Scientist: The target is a PepSY domain-containing protein from Amaricoccus: MRIVPLAFAATLTALPAAAQNLPPANSLPLSEVVAKVEKTQPVRVFTEIEWEDDGYWDFDFINTDNRRARIRIDPFSGEPWSRRR

The starting nanobody, numbered sequentially, is: QVQLQESGGGLVQAGGSLRLSCAVSGITVSDYVLYWYRQAPGKQRELVAIILRSGSTAYADSAKGRFTISRDNTKNTVYLQMDNLKPEDTAVYYCNASRRRASYWGQGTQVTVSS

Modelled complex:
Amino acid sequence: MRIVPLAFAATLTALPAAAQNLPPANSLPLSEVVAKVEKTQPVRVFTEIEWEDDGYWDFDFINTDNRRARIRIDPFSGEPWSRRR
Amino acid sequence: QVQLQESGGGLVQAGGSLRLSCAVSGITVSDYVLYWYRQAPGKQRELVAIILRSGSTAYADSAKGRFTISRDNTKNTVYLQMDNLKPEDTAVYYCNASRRRASYWGQGTQVTVSS
Repeated sequence: MRIVPLAFAATLTALPAAAQNLPPANSLPLSEVVAKVEKTQPVRVFTEIEWEDDGYWDFDFINTDNRRARIRIDPFSGEPWSRRR
Repeated sequence: QVQLQESGGGLVQAGGSLRLSCAVSGITVSDYVLYWYRQAPGKQRELVAIILRSGSTAYADSAKGRFTISRDNTKNTVYLQMDNLKPEDTAVYYCNASRRRASYWGQGTQVTVSS
């Protein structure tokens, strides 16, 4: 009887090699990042939380003045992200 | 190509009800955060209601308990049910669809509440 698990495994390896839609494994859990944002920003409700391929969390929210706000967060520190110049 | 068209505004007596509609084309409403805003004469535009992509909703204090935002994905339409209307609800009401880098506004519908 021939074993076919390799052909099935080869199908799974067809996943896009360039997909970078996950935070690094050694970064803070998202729950901790959210908690830090809530402590430091006047959040009424989060409207979007997304991981960006450039290496940061992108938080969109309505603030306590009912205005839209956005902040980019470093996944390792939980602090505001900025591109190094 | 993206169009948001509000309708359902008009004149209503205090205590009455209206249902606003926002017909959307060029985008799929379930992919966006949907908002209702309003602007009264001489005042800044203010948030009224939000429906998130998940379907969860939030309301400004002035609207809570009286207004209900909803979404019909099959008709690609967003609604604002407004009950127990007050003269201070008189304004032009705007729908907005937003996601990350995109934000689309309708042209507004007038709601006038007489005492």

Every structure and effect we discuss is computed rather than measured.

Is the prediction a gain, a loss or no change from Y35E with N96R?

Colleague: A loss. In the starting binder, Tyr35 in CDR1 rests against the target's Arg68, and Asn96 in CDR3 hydrogen-bonds to it. The variant has no reliable pose, but losing an aromatic surface and placing a positive charge near that arginine could both hurt.

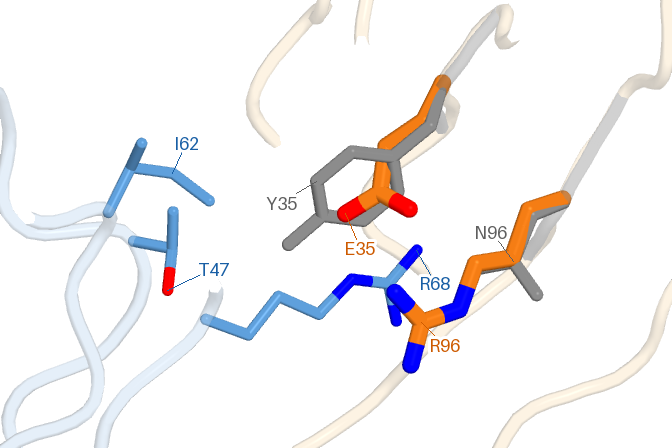
Y35E and N96R overlaid on the earlier pose near target Thr47, Ile62 and Arg68, with old side chains gray, new ones orange and target residues blue. Dashes in these pictures mark polar contacts in a single prediction; the discussion ignores those that don't recur across predictions.

Scientist: What happens to predicted binding with R100Y and S103A?

Colleague: It goes down. In CDR3, Arg100 forms salt bridges with target Glu50 and Glu52, while Ser103 only grazes target Arg68. The new pose is uncertain. I suspect the lost charge, though the mutations aren't separated here.

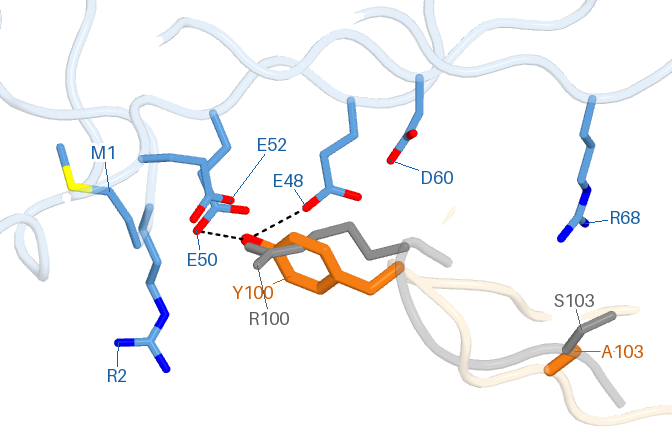
R100Y and S103A, with target residues including Glu50, Glu52 and Arg68.

Scientist: How would binding shift if the binder took on L52I and R100D?

Colleague: It would likely weaken. Leu52 in CDR2 lies against target Thr47, and isoleucine changes its shape. Asp100 would bring a negative charge to the target's glutamates. Repulsion is plausible, but no dependable pose emerges.

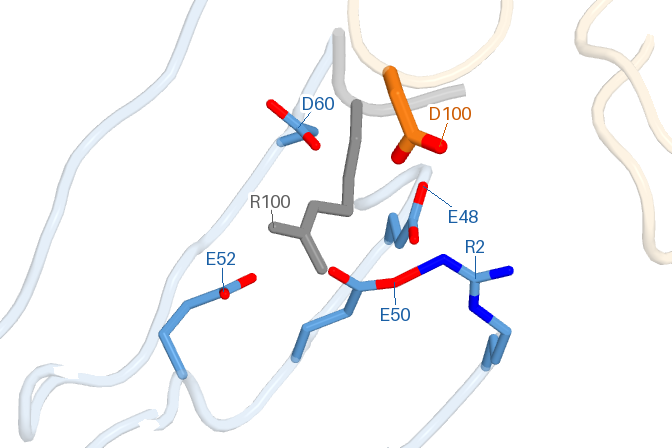
R100D, with target residues including Glu48, Glu50 and Glu52.

Scientist: Is Y32H a good or bad idea for binding?

Colleague: Good: predicted affinity rises sharply, and this design becomes the running best. Neither tyrosine nor histidine at this CDR1 position touches the target consistently, so the contacts don't explain the gain.

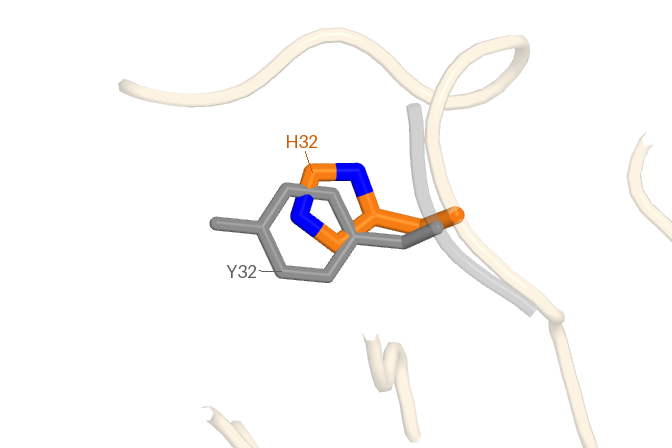
Y32H, with no target residue close enough to draw.

Scientist: Gain, loss or no change from adding L52K and S103D?

Colleague: A predicted loss. Lys52 keeps leucine's contact with target Thr47 and adds a hydrogen bond to the backbone of target Phe46, while Asp103 forms a salt bridge with target Arg68. However, binder Arg101 now approaches target Arg72, and that repulsion might offset the new bonds.

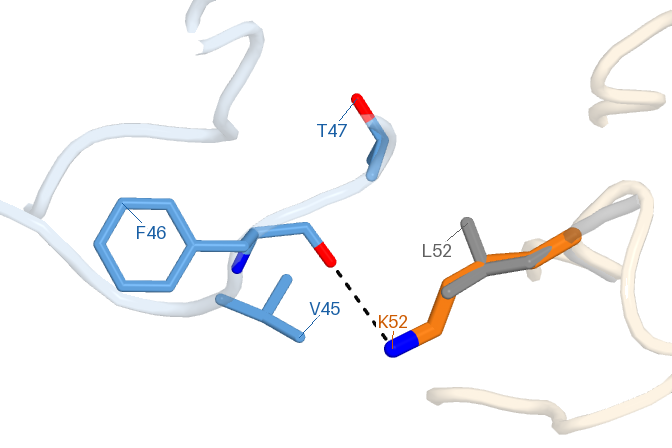
L52K beside target Val45, Phe46 and Thr47, with the old binder overlaid on the new pose.

Scientist: What happens to binding in the A58V variant?

Colleague: It likely drops a long way. Ala58 in the binder's CDR2 has no lasting target contact, and the valine version can't be placed confidently, so the cause is unclear.

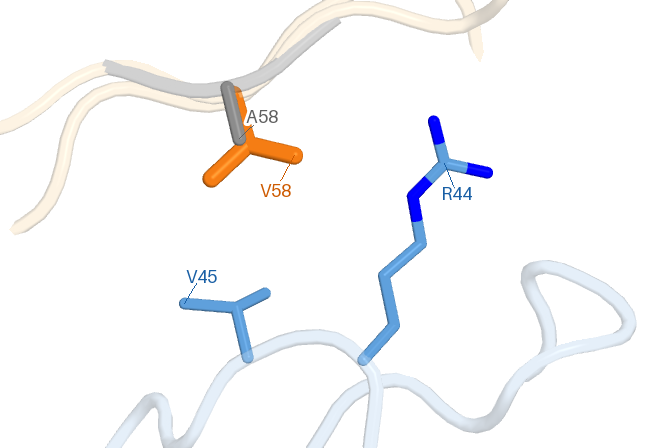
A58V overlaid on the earlier pose near target Arg44 and Val45.

Scientist: How would binding shift with R53M?

Colleague: It would probably weaken greatly. In the running best, Arg53 of CDR2 pairs with target Glu48 and Glu50. Methionine is long but uncharged, and no convincing pose remains, suggesting that this acidic patch needs a positive partner.

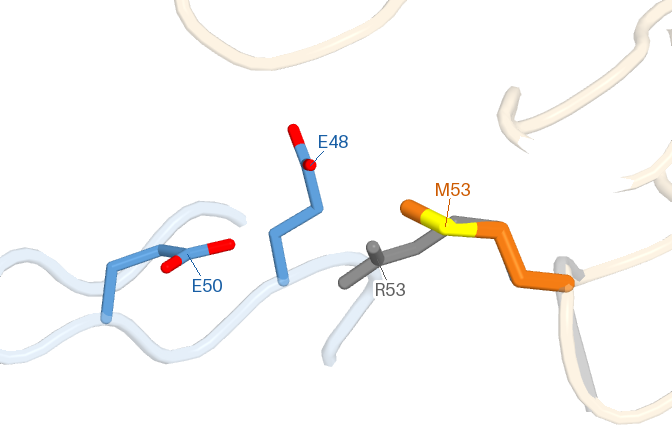
R53M overlaid on the earlier pose near target Glu48 and Glu50.

Scientist: I50R with N96Q: good idea or bad?

Colleague: Bad, with a steep fall in predicted affinity. Ile50 in CDR2 makes a hydrophobic contact with target Ile62, which a charged arginine may suit poorly. Glutamine lengthens the binder side chain that hydrogen-bonds to target Arg68. With the pose unresolved, either could be responsible.

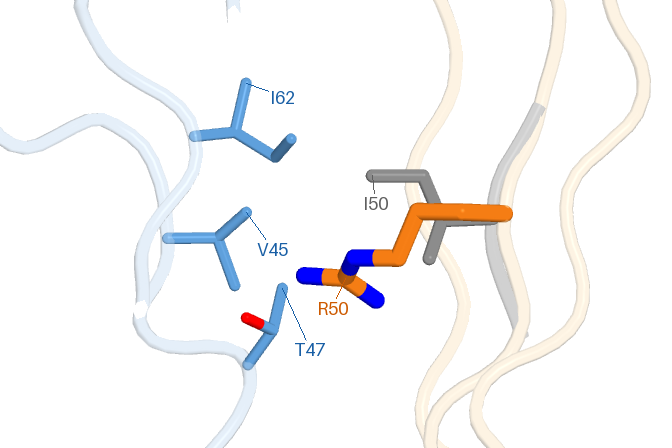
I50R overlaid on the earlier pose near target Val45, Thr47 and Ile62.

Scientist: Gain, loss or no change from R100Y alone?

Colleague: A large predicted loss, with no trustworthy pose. Tyrosine could in principle keep Arg100's backbone hydrogen bond to target Glu48, but not its salt bridges to Glu50 and Glu52. This isolates binder position 100 and suggests that its charge matters.

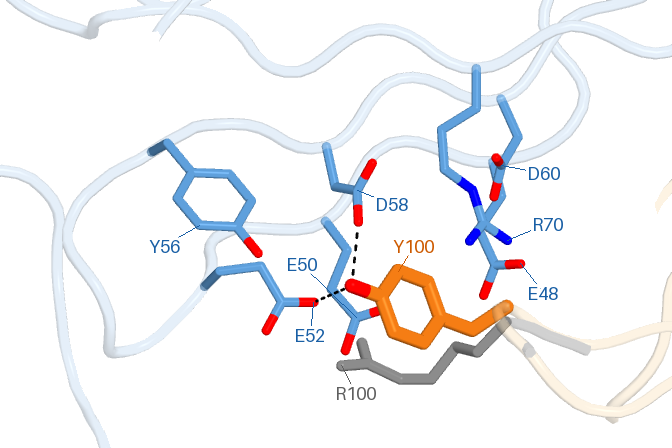
R100Y, with target residues including Glu48, Glu50 and Glu52.

Scientist: What happens to binding with Y35W and S98R?

Colleague: It likely falls a great deal. Binder Tyr35 leans on target Arg68, and Ser98 in CDR3 hydrogen-bonds to the same residue. Both replacements are bulkier and might crowd it, though there is no firm pose to check.

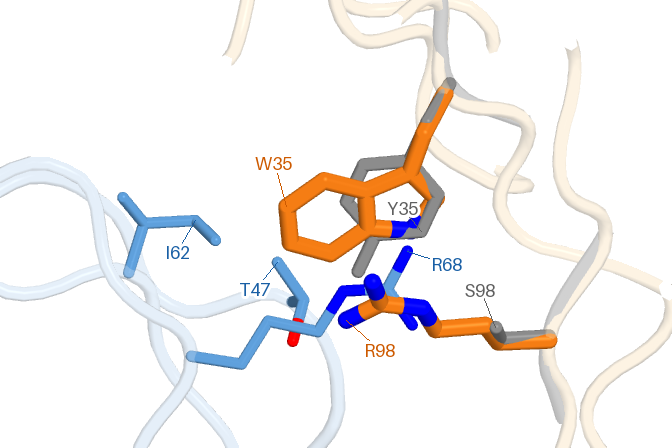
Y35W and S98R overlaid on the earlier pose near target Thr47, Ile62 and Arg68.

Scientist: How would binding shift if the binder took on S30R and S103D?

Colleague: It would probably strengthen, and both mutations join the running best. Position 30 in CDR1 has no stable target contact before or after. Where Ser103 only brushed target Arg68, Asp103 forms a salt bridge, although binder Ser98 loses its hydrogen bond there. The bridge may help, but it also appeared in the weaker design with L52K, so it can't take sole credit.

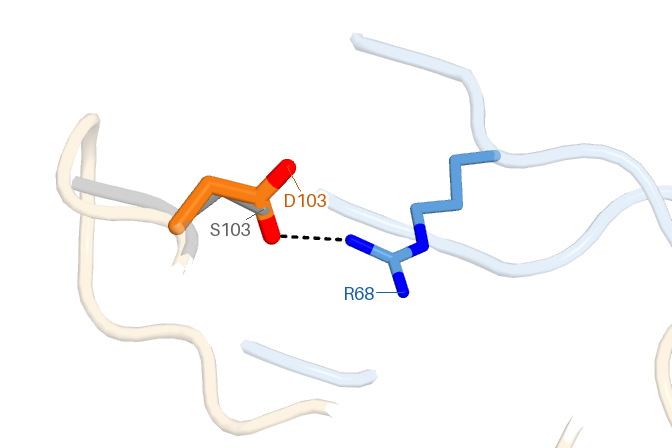
S103D beside target Arg68.

Scientist: Are L52R and R101Y a good or bad idea?

Colleague: Bad, as predicted binding drops sharply. Arg52, like lysine earlier, keeps the contact with target Thr47 and bonds to the Phe46 backbone. In CDR3, Tyr101 replaces a like-charge encounter with target Arg70 by packing against it, and hydrogen-bonds to target Arg72. But binder Val33, Leu47 and Arg100 lose contacts with target Thr47, Asn66 and Glu48, respectively. Those losses may outweigh the gains, which include new packing by binder Leu47 and Ile50.

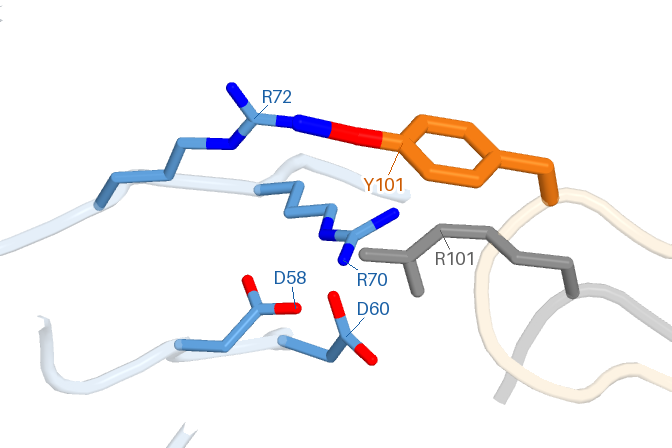
R101Y near target Asp58, Asp60, Arg70 and Arg72.

Scientist: Gain, loss or no change from I50M with R101Q?

Colleague: A heavy predicted loss, and the pose becomes uncertain. Methionine is hydrophobic but may fit target Ile62 less well than the binder's branched Ile50. Glutamine removes Arg101's charge near target Arg70, yet any relief is evidently insufficient.

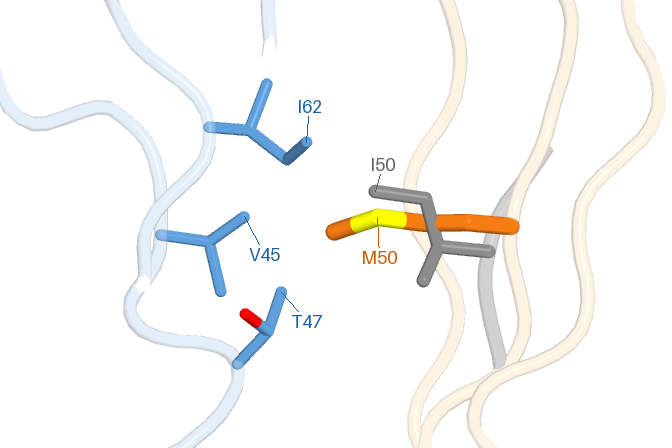
I50M near target Val45, Thr47 and Ile62.

Scientist: What happens to binding in the variant with I50K and R53L?

Colleague: It likely goes far down. The binder gives up both a hydrophobic partner for target Ile62 and Arg53's salt bridge to target Glu48. No credible pose results, and each position may be getting the opposite of the chemistry it needs.

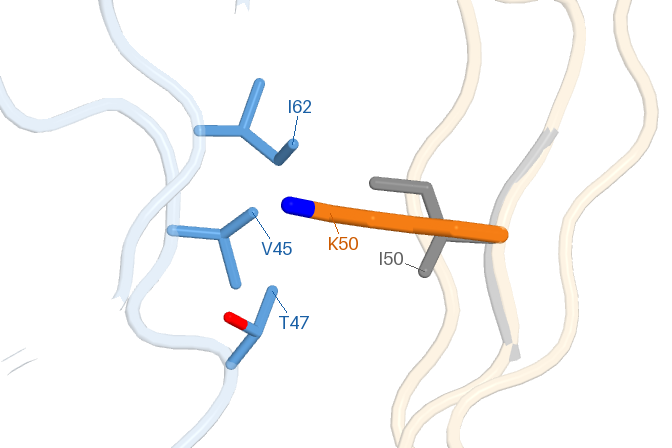
I50K overlaid on the earlier pose near target Val45, Thr47 and Ile62.

Scientist: How would binding shift with R100Q and R101N?

Colleague: It would likely weaken. Gln100 keeps the backbone hydrogen bond to target Glu48 and adds one to Arg70, but the salt bridge to Glu52 becomes a hydrogen bond and the packing on Glu50 disappears. Asn101 hydrogen-bonds to target Arg70 instead of repelling it. Neutral bonds seem a poor substitute for positive charge beside these glutamates.

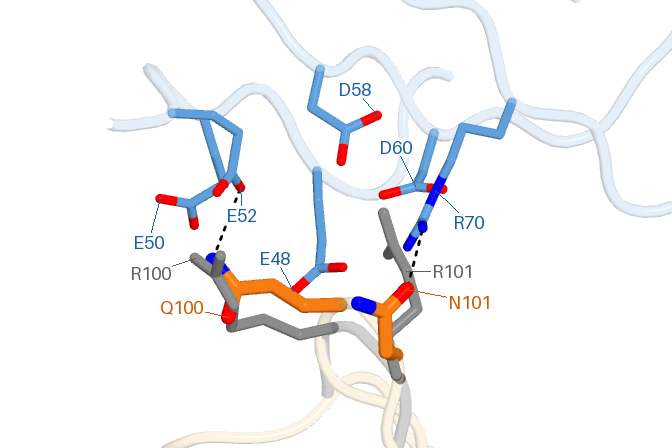
R100Q and R101N, with target residues including Glu48, Glu50, Glu52 and Arg70.

Scientist: A58V together with S98K: good idea or bad?

Colleague: Good: predicted affinity rises, and this is the new running best. Val58 packs against target Val45, which alanine scarcely reached. Ser98 was only skimming target Arg68, whereas Lys98 forms salt bridges with target Glu48 and Asp60. A58V alone hurt an earlier design and arginine at 98 was part of a losing pair, so the benefit may depend on the particular side chain and the surrounding mutations.

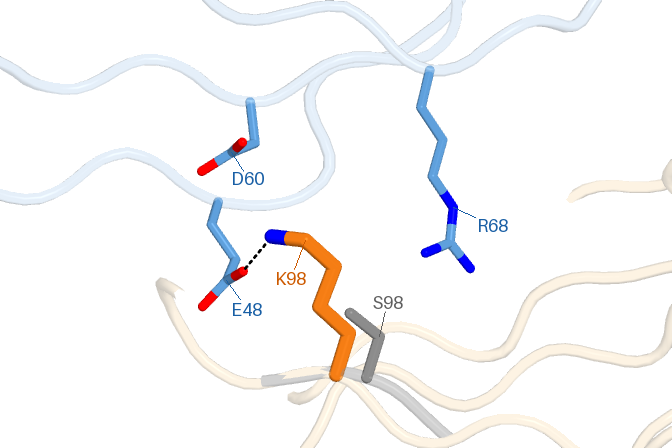
S98K near target Glu48, Asp60 and Arg68.

Scientist: Gain, loss or no change from R53L with K98S?

Colleague: A predicted loss. Leu53 gives up arginine's salt bridge to target Glu50 and finds no steady partner. Returning to Ser98 trades the bridges to target Glu48 and Asp60 for glancing contacts, and binder Arg101 loses its own bridge to Asp60. Less charge pairing probably explains the decline, though the two mutations' shares are unknown.

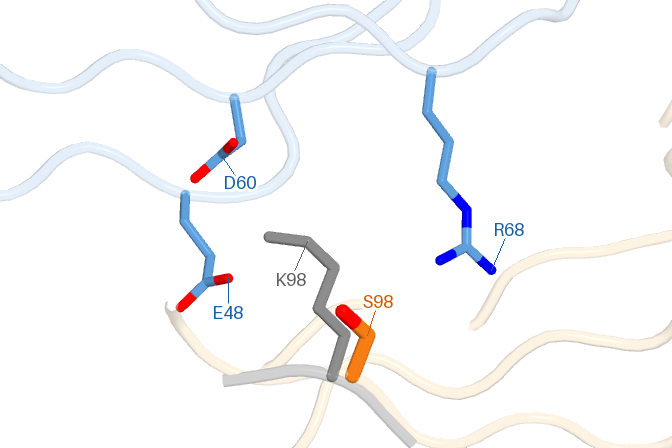
K98S near target Glu48, Asp60 and Arg68.

Scientist: Which design is best overall?

Colleague: The one carrying S30R, Y32H, A58V, S98K and S103D. It has a confidently modelled interface and is predicted to bind far better than the start: QVQLQESGGGLVQAGGSLRLSCAVSGITVRDHVLYWYRQAPGKQRELVAIILRSGSTVYADSAKGRFTISRDNTKNTVYLQMDNLKPEDTAVYYCNAKRRRADYWGQGTQVTVSS

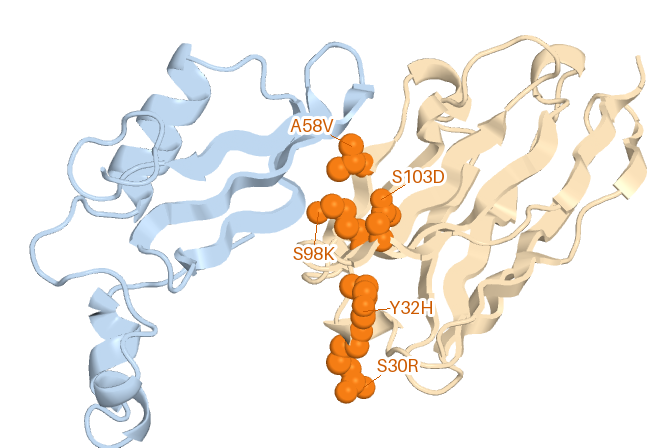
The final complex, with the target pale blue, the binder pale orange and side chains that differ from the start as orange spheres.

Scientist: What does this target want from a binder?

Colleague: The predictions favor positive side chains facing the acidic strand residues Glu48, Glu50, Glu52 and Asp60, supplied by the binder's Arg53, Lys98, Arg99, Arg100 and Arg101. Target Arg68 is best served by aromatic and polar partners, here binder Tyr35, Tyr37 and Asn96, with an acidic Asp103 alongside. Target Val45, Thr47 and Ile62 suit modest hydrophobic side chains, namely binder Val58, Leu52 and Ile50, although valine at 58 succeeds only in combination. Histidine at binder position 32 is also favored, for reasons the contacts don't reveal.

The predictions argue against removing the charge at binder position 53 or 100. They also caution against replacing Tyr35, Ile50, Leu52, Asn96 or Arg101, though those changes were only tried in pairs. Above all, they disfavor gaining a hydrogen bond at the cost of established salt bridges and packing.